# Reading an antibody interface on TetD

The surface this antibody Fv covers on the transposon Tn10 TetD protein, from Bacillota, is a short loop and the helices around it. The loop is largely polar and carries acidic side chains, while one neighbouring helix mixes arginines with leucines.

Target sequence: MDLLKDMNTAMKYIEENLTNEIDFKVVARLAHCSEYHFKRMFSFLAGISLSEYIRRRRLSLAAFELHKSNVKVIDIALKCKRQIVPTY

Starting antibody: VH: EVQLVQSGAEVKKPGESLKISCKGSGYDFANLWLGWVRQMPGKGLEWMGMILPKDSIIRYSPSFQGQVTISADKSITTAYLQWSSLKASDTAMYYCARGISPKDKDGKVPWGQGTLVTVSS VL: DIVMTQTPLSSPVTLGQPASISCRSSQSLVSVIGVNRLSWLQQRPGQPPRLLIYKASNRASGVPDRFSGSGAGTDFTLKISRVEAEDVGVYYCMQERKAPRTFGGGTKVEIK

Backbone model:
């Protein structure tokens, strides 16, 4: 099992659904772990909670145009940790 | 059961303000996107914008940005659509609609019954 | 914005005969996990819209099996195998792949 691959697939689902409902049962299935373990693992790797990451990403999309390209979602999470994200 | 119940029809004059409501029940109102849709007389459907009540995050369709205000009060599970100054061209049927769940469980996505807004001099 | 183009604009149909409605999107509606984010709505005269089909081919609860959806990517079809009087109305495709959500222009189905 490739932990990084599974995590990246789950994060792509999250990014795709920022303007839809995010079903964390789907996230858990894609990541091959429980919702609890996924959220804890994300927090450890990204340095912010998954819910705070999602909130920041949703606010950023409301302020900016969406990119259409394939993007490594873990890289986006690390960039959000380093950047000030608009709160509205 | 899942329902969206809208406020009653309105007859207004140009320049007046208006706030119409959409009350959701039977689902997790705070965590699901809720949108407003305009249907001008004899025309199709257009998304105006949507709100995620949990975080008060609002996305407006470009042609409606700055034209209306979308808001919600999650304590009473109610969303609002508001004009500060109505125009005759705002005459339309307005629907609220909840977004389709990613779970795709039963596909019953509620639409409100509609609020007819008539703006005439 | 993703442009949704429906054809035909009007579909007069003899009762009991099939109807076919086409919807084309300006961009692919397939998600990263292979799901097509395309829905079909029905609006009967004087009524609000209601969901018929989601994820391109899944019937919503309570929708008769004479309604079927097909297609993928940018090309989608709604079929009514045998049109009944209650099927009169306007049908819209709608995409949820990318914000803002957008509708097709509508197809009026009527009995001739």
């Amino acid at each position: 099992m490739d932990l990084l691959k599974d995590m990246n697939t789950a994060m792509k689902y999250i990014e795709e659904n920022l303007t839809n409902e995010i079903d964390f049962k789907v996230v858990a299935r894609l990541a091959h772990c429980s919702e609890y373990h996924f959220k804890r693992m994300f927090s450890f790797l990204a340095g912010i909670s998954l819910s705070e990451y999602i909130r920041r990403r949703r606010l950023s999309l409301a302020a900016f145009e969406l990119h259409k390209s394939n993007v490594k979602v873990i890289d986006i999470a690390l960039k959000c940790k380093r950047q000030i994200v608009p709160t509205y | 059961e899942v329902q969206l119940v809208q406020s009653g029809a309105e007859v207004k004059k140009p320049g007046e303000s208006l706030k119409i409501s959409c009350k959701g029940s039977g689902y997790d109102f705070a965590n699901l996107w809720l949108g407003w849709v305009r249907q001008m007389p004899g025309k199709g459907l257009e998304w105006m914008g949507m709100i995620l009540p949990k975080d008060s995050i609002i996305r407006y369709s470009p042609s409606f940005q700055g034209q209306v205000t979308i808001s919600a009060d999650k304590s009473i599970t109610t969303a609002y659509l508001q004009w500060s100054s109505l125009k005759a061209s705002d005459t339309a049927m307005y629907y609220c609609a909840r977004g389709i769940s990613p779970k795709d469980k039963d596909g019953k996505v509620p639409w409100g019954q509609g609020t007819l807004v008539t703006v005439s001099s | 914005d993703i442009v949704m183009t429906q054809t035909p604009l009007s579909s007069p149909v003899t009762l009991g005969q099939p109807a076919s409605i086409s919807c084309r999107s300006s961009q692919s509606l397939v998600s990263v996990i292979g799901v097509n984010r395309l829905s079909w709505l029905q609006q009967r005269p004087g009524q609000p819209p209601r969901l018929l089909i989601y994820k391109a081919s899944n019937r919503a609860s309570g929708v008769p099996d004479r309604f079927s959806g097909s297609g993928a990517g940018t090309d989608f079809t709604l079929k009514i195998s045998r049109v009944e009087a209650e099927d009169v109305g306007v049908y819209y495709c709608m995409q949820e792949r990318k914000a803002p959500r957008t509708f097709g222009g509508g197809t009026k189905v009527e009995i001739k």

All structures and binding outcomes described here are computed, not measured. The prefixes H: and L: mark the heavy and light chains, and residues without a prefix belong to the target. Numbering runs sequentially along each chain.

At the start, CDR-H1, CDR-H3 and CDR-L3 meet the loop around Thr19, Asn20 and Glu21. CDR-H2 lies against the helix bearing Arg58, and CDR-L1 against the one bearing Glu16. Each design is built on the running best and compared with it.

## 1. H:W33I + H:M50N

H:Trp33 packs against Leu18, Thr19, Asn20 and Arg58, while H:Met50 rests on Thr19. The design is a poorer predicted binder than the start. It has no reliable pose, but both replacements are smaller and may leave Thr19 less well covered.

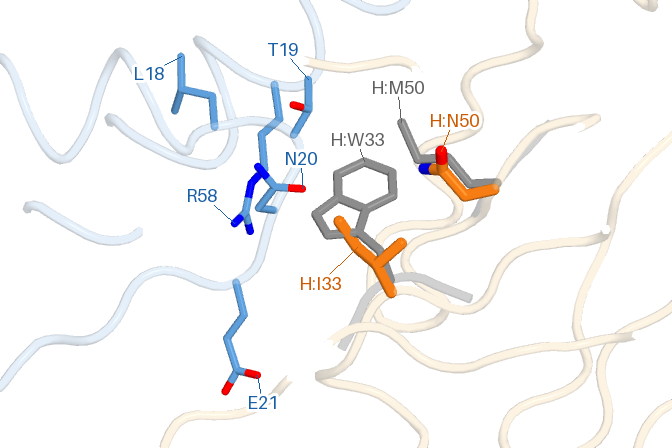
H:W33I + H:M50N near Thr19, Asn20 and Arg58, with old side chains in gray, new ones in orange and target residues in blue. Throughout, dashed lines are the polar contacts of just the one model drawn; the text counts only contacts that most of the models share.

## 2. H:S101A + L:V32N

H:Ser101 hydrogen-bonds to Glu21. L:Val32 touches Lys12, Tyr13 and Glu16, and its backbone bonds to Glu16. By the score the design is about level, so the start remains the running best.

H:Ala101 only grazes Glu21, and L:Asn32 keeps just the Glu16 contacts. New backbone hydrogen bonds, from H:Trp33 to Glu21 and L:Glu96 to Asn20, may offset these losses.

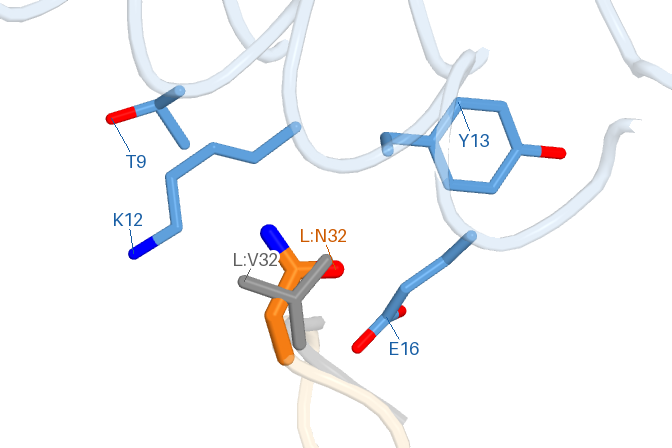
L:V32N beside Lys12, Tyr13 and Glu16, with the old binder laid onto the new pose.

## 3. H:W33L + L:Q27E

H:Trp33 spans the loop and Arg58, whereas L:Gln27 hardly reaches Lys68. By the model, this pair is less likely to bind. Its contacts are uncertain, but a second setback involving an aliphatic residue at H:33 suggests that the broad indole ring matters.

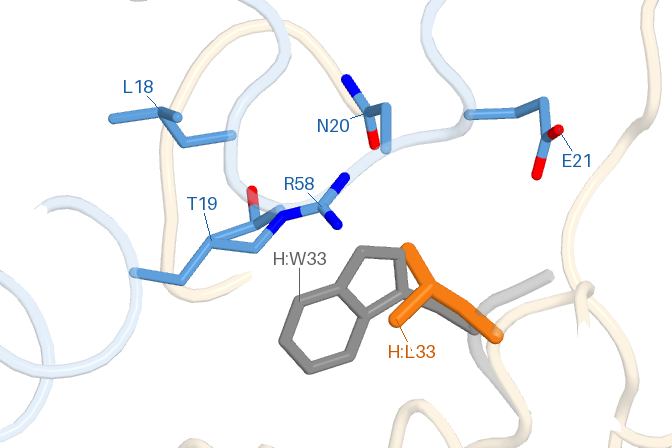
H:W33L with Leu18, Thr19, Asn20 and Arg58.

## 4. L:S31T + L:V32S

L:Ser31 rests on Glu16, and L:Val32 lies across Lys12, Tyr13 and Glu16. The result is superior by the score and becomes the running best.

L:Thr31 makes little contact, but L:Ser32 adds a side-chain hydrogen bond to Glu16 alongside the backbone one. A hydroxyl plausibly suits this carboxylate better than valine's methyl groups. Other shifts may contribute: L:Arg37 moves its hydrogen bond from Asn17 to Asn20, the L:Glu96 backbone bonds to Asn20, and L:Lys98 no longer sits close to the like-charged Lys68.

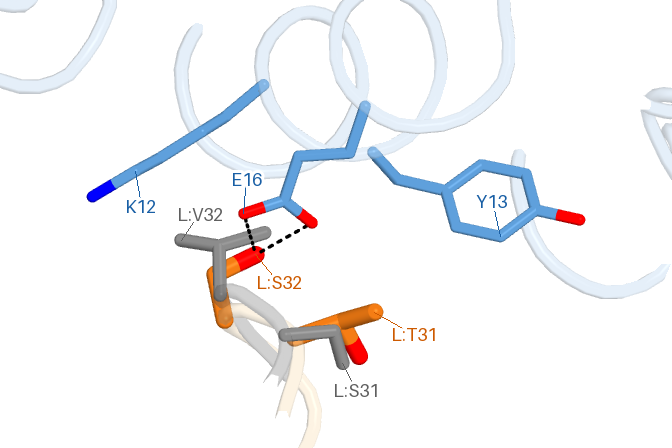
L:S31T + L:V32S beside Lys12, Tyr13 and Glu16.

## 5. H:L32H + H:I57W + L:E96S

H:Leu32 touches Glu21, H:Ile57 sits against Arg58 and Leu59, and the L:Glu96 backbone bonds to Asn20. Changing all three gives a far poorer predicted binder, with no dependable pose. Tryptophan may be too bulky against the helix, though its effect cannot be separated from the others.

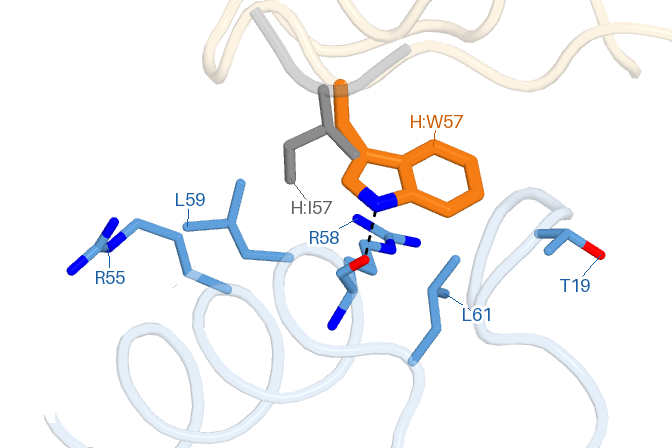
H:I57W among Arg55, Arg58, Leu59 and Leu61.

## 6. L:T31S + L:R101F

L:Thr31 brushes Glu16, while L:Arg101 hydrogen-bonds to Asn20 and the Thr19 backbone. This design is far inferior by the score and cannot be placed with confidence. Phenylalanine's side chain cannot donate hydrogen bonds, which seems a likelier cause than the return to serine at L:31.

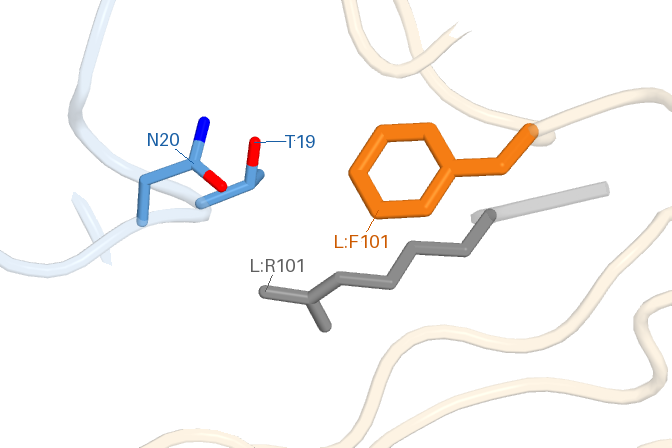
L:R101F next to Thr19 and Asn20.

## 7. L:I33L + L:R101H

L:Ile33 covers a hydrophobic patch formed by Tyr13 and Leu30, and L:Arg101 holds Thr19 and Asn20. The model finds the design less likely to bind and leaves its pose unresolved. Histidine may be too short to replace arginine's bonds, and leucine's different branching may fit the patch less well.

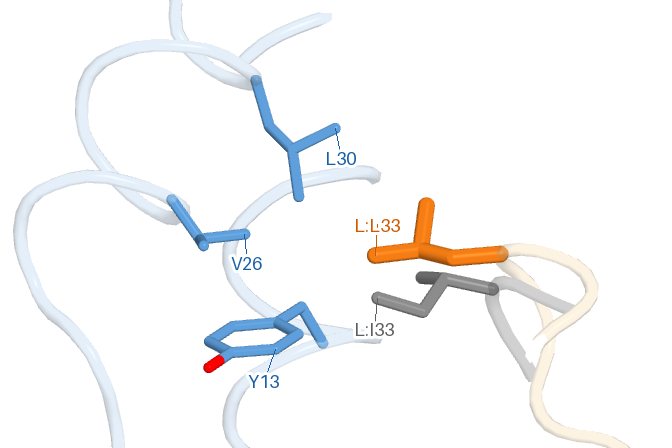
L:I33L with Tyr13, Val26 and Leu30.

## 8. H:I58T + L:E96D

H:Ile58 has no persistent target contact, and L:Glu96 bonds to Asn20 through its backbone. The design is a far better predicted binder, and both mutations carry forward.

H:Thr58 still lacks a steady contact, L:Asp96 keeps the backbone bond, and L:Arg37 loses its hydrogen bond to Asn20. These contacts do not explain the gain.

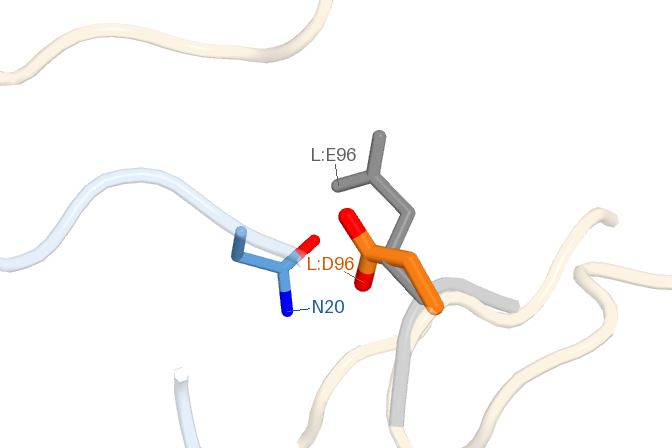
L:E96D beside Asn20.

## 9. H:I100L

H:Ile100, in CDR-H3, only skims Glu21. Leucine proves superior by the score and joins the running best.

H:Leu100 now packs against Glu21. The two side chains are isomers, so the likely benefit is shape: branching one carbon farther out lets leucine meet the glutamate, whose methylene groups offer a packing surface despite the charged tip.

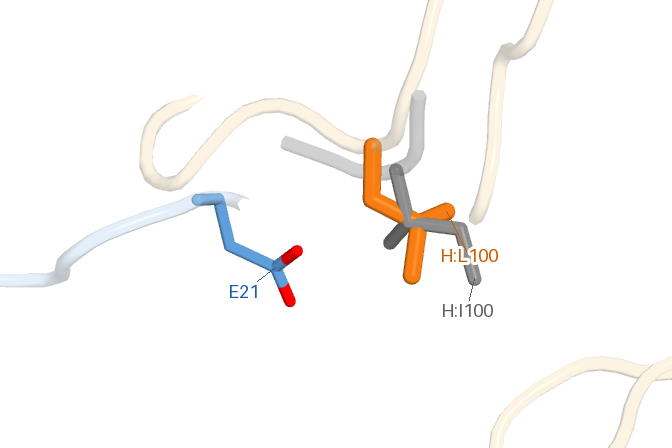
H:I100L beside Glu21.

## 10. H:L100A

Here H:Leu100, resting on Glu21, is trimmed to a methyl group. The design is a poorer predicted binder.

H:Ala100 scarcely reaches Glu21, and L:Arg37 and L:Asp96 lose their packing on Asn20. A hydrogen bond from H:Ser101 to Glu21 and packing of L:Arg97 on Glu16 apparently fail to compensate, which supports the value of leucine's reach.

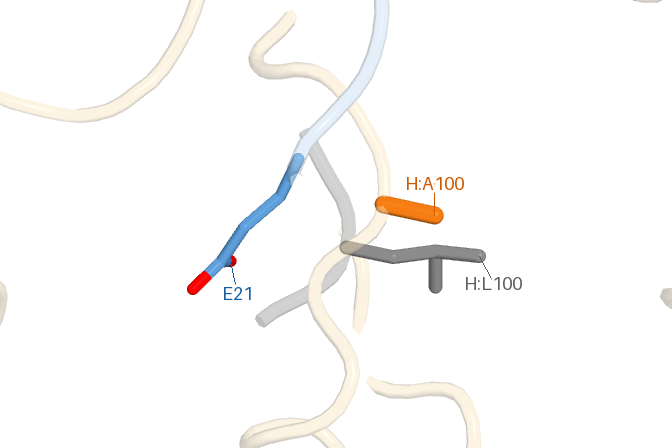
H:L100A beside Glu21.

## 11. H:L100E + L:R37Q

Both original residues engage Glu21: H:Leu100 by packing, and L:Arg37 by a salt bridge while it also leans on Asn20. Binding is much less likely, by the model.

H:Glu100 has only marginal contact with Glu21, and L:Gln37 bonds to Asn17 instead. Removing a positive charge and adding a negative one near Glu21 is probably costly.

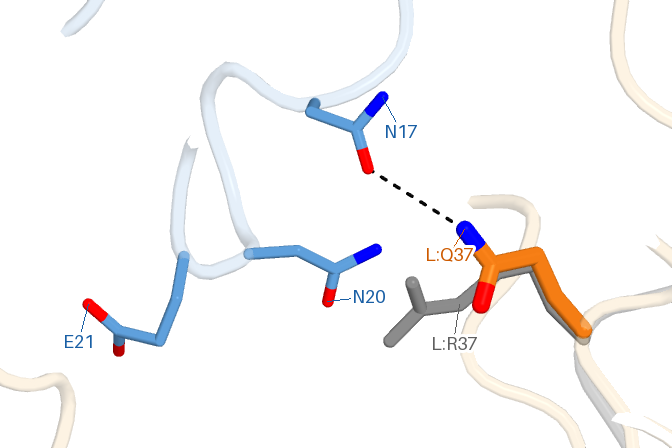
L:R37Q with Asn17, Asn20 and Glu21.

## 12. H:L52E + L:S32N

H:Leu52 lies against Arg58. L:Ser32 touches Lys12 and bonds to Glu16 through both backbone and hydroxyl. By the score, the design is far inferior.

H:Glu52 forms a salt bridge with Arg58, while L:Asn32 touches Lys12 and Glu16 but bonds only through its backbone. A new salt bridge is no guarantee of improvement: the lost hydroxyl bond, or the cost of stripping water from glutamate, may outweigh it.

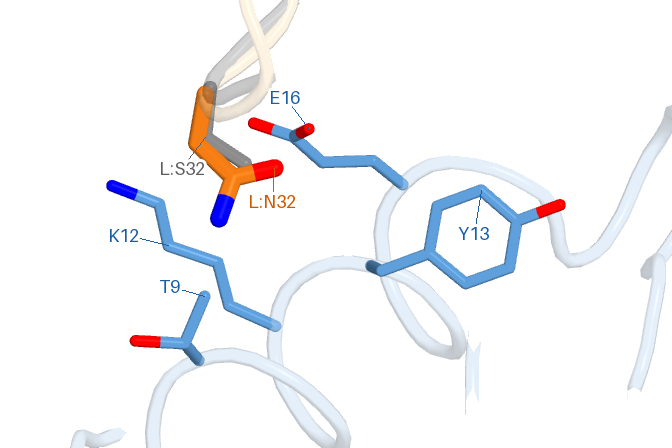
L:S32N near Lys12, Tyr13 and Glu16.

## 13. H:L52F + L:R37Q

H:Leu52 contacts Arg58, and L:Arg37 contacts Asn20 and Glu21. The pair yields a poorer predicted binder.

H:Phe52 preserves the packing on Arg58, but L:Gln37 merely grazes Asn17 and Asn20. The missing salt bridge to Glu21, shared with design 11, is the likelier cause.

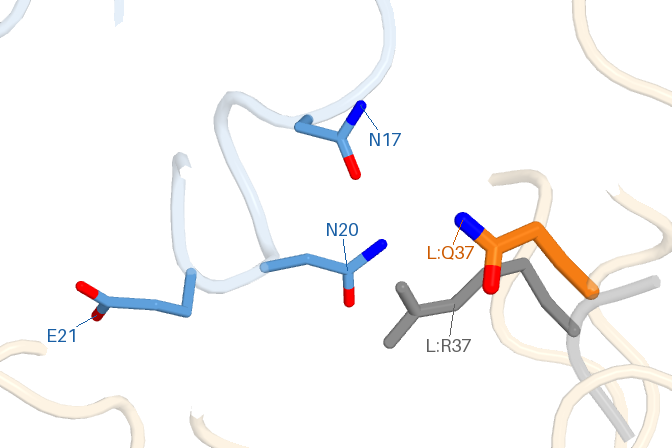
L:R37Q near Asn17, Asn20 and Glu21.

## 14. L:S32K

L:Ser32 sits against Lys12 and offers its hydroxyl to Glu16. Lysine here makes the design much less likely to bind, by the model.

L:Lys32 keeps the backbone bond and lies against Glu16 without forming a salt bridge. The side-chain hydrogen bond and the Lys12 contact disappear, suggesting that a short, well-placed donor matters more here than an opposite charge.

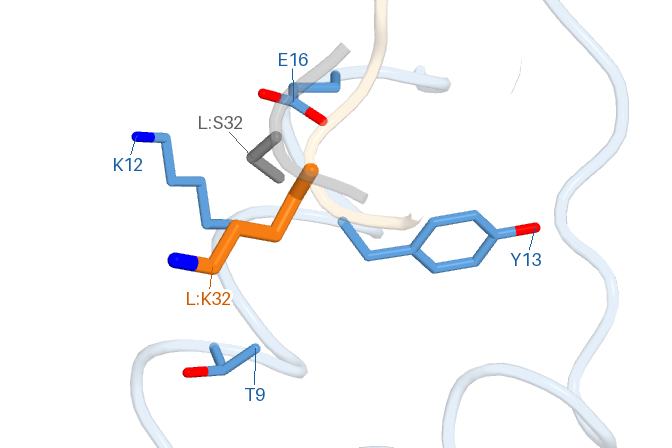
L:S32K near Lys12, Tyr13 and Glu16.

## 15. H:N31K + L:R37E + L:R101Y

H:Asn31 has no lasting target contact, whereas L:Arg37 and L:Arg101 together engage Thr19, Asn20 and Glu21. The design is a much poorer predicted binder and has no trustworthy pose. Glutamate at L:37 probably repels Glu21, and tyrosine is unlikely to reproduce arginine's hydrogen bonds.

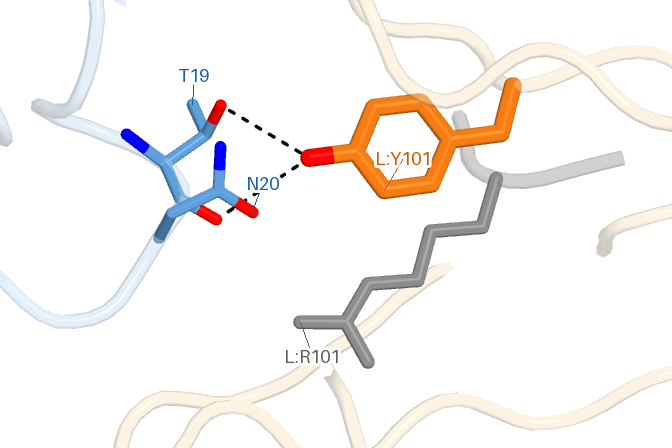
L:R101Y next to Thr19 and Asn20.

## 16. H:L100D + L:S32G

H:Leu100 packs against Glu21, and L:Ser32 contacts Lys12 and Glu16. The outcome is far inferior by the score, with the pose uncertain. Aspartate may repel Glu21, while glycine gives up the hydroxyl and could loosen CDR-L1.

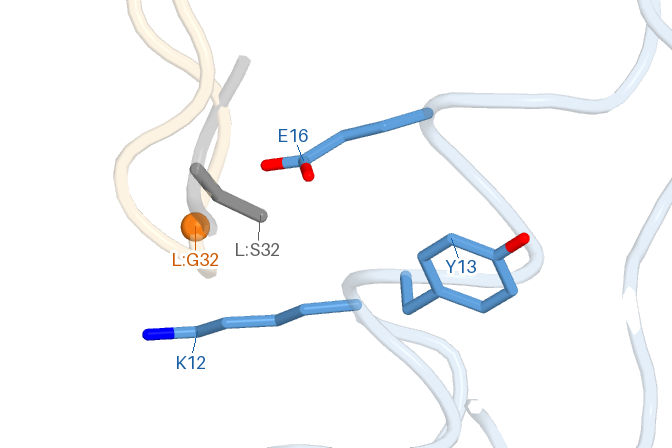
L:S32G with Lys12, Tyr13 and Glu16.

## 17. L:T31Q + L:D96N + L:A99V

L:Thr31 lightly touches Glu16, L:Asp96 meets Asn20 through packing and a backbone bond, and L:Ala99 rests on Thr19. By the model this design is more likely to bind, and it becomes the running best.

L:Gln31 hydrogen-bonds to Asn17 and the Glu16 backbone, L:Asn96 adds a side-chain bond to Asn20, and L:Val99 stays on Thr19. Elsewhere, H:Arg59 gains packing on Ala62 and H:Trp33 loses a bond to the Leu18 backbone. Amides both donate and accept hydrogen bonds, which plausibly suits this polar surface, but no single mutation can take the credit.

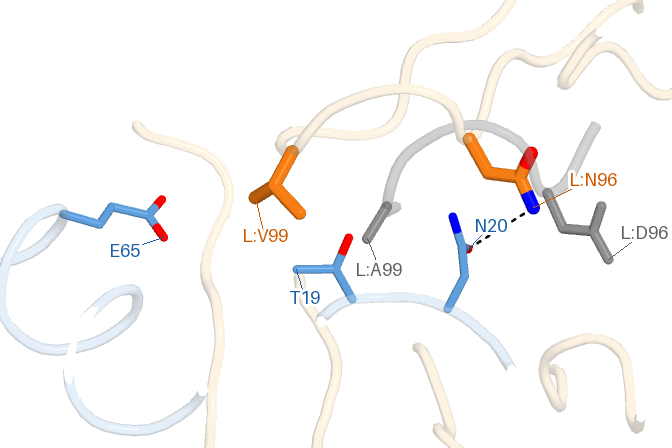
L:D96N + L:A99V with Thr19, Asn20 and Glu65.

## What this surface asks of a binder

Design 17 is the best overall, a far better predicted binder than the start, with a confidently modelled interface. It differs from the start by H:I58T + H:I100L + L:S31Q + L:V32S + L:E96N + L:A99V.

Final antibody: VH: EVQLVQSGAEVKKPGESLKISCKGSGYDFANLWLGWVRQMPGKGLEWMGMILPKDSITRYSPSFQGQVTISADKSITTAYLQWSSLKASDTAMYYCARGLSPKDKDGKVPWGQGTLVTVSS VL: DIVMTQTPLSSPVTLGQPASISCRSSQSLVQSIGVNRLSWLQQRPGQPPRLLIYKASNRASGVPDRFSGSGAGTDFTLKISRVEAEDVGVYYCMQNRKVPRTFGGGTKVEIK

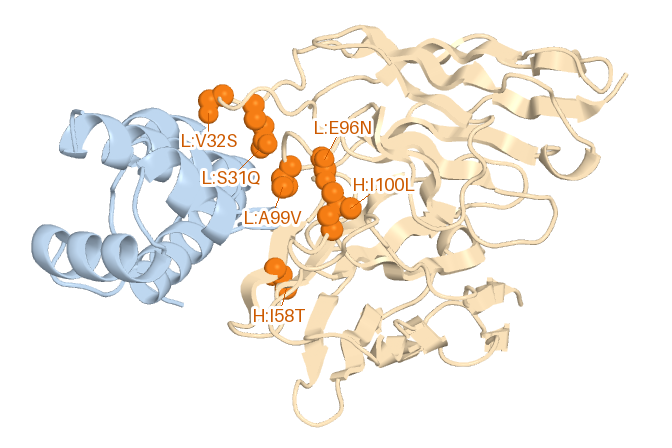
The whole final complex, with the target in pale blue, the binder in pale orange and side chains that differ from the start as orange spheres.

At the central loop, the predictions favor hydrogen-bond donors and positive charge: L:Arg101 on Thr19 and Asn20, L:Asn96 on Asn20, and L:Arg37 paired with Glu21, which also forms a salt bridge with L:Lys55. Close packing surrounds these bonds, with H:Trp33 spanning the loop and Arg58, H:Met50 and L:Val99 on Thr19, and H:Leu100 on Glu21.

Around Glu16, they favor the small hydroxyl of L:Ser32, accompanied by the L:Gln31 amide and a salt bridge from L:Arg97. Aliphatic side chains cover other helical surfaces, with L:Ile33 on Tyr13 and Leu30, and H:Leu52 and H:Ile57 on Arg58, while H:Asp55 pairs with Arg55.

Only the preferences at H:100 and L:32 rest on single mutations; the rest are inferred from combined changes or modelled contacts. On that evidence, the predictions favor keeping H:Trp33, L:Arg37 and L:Arg101, and avoiding acidic side chains near Glu21, alanine at H:100 and lysine at L:32.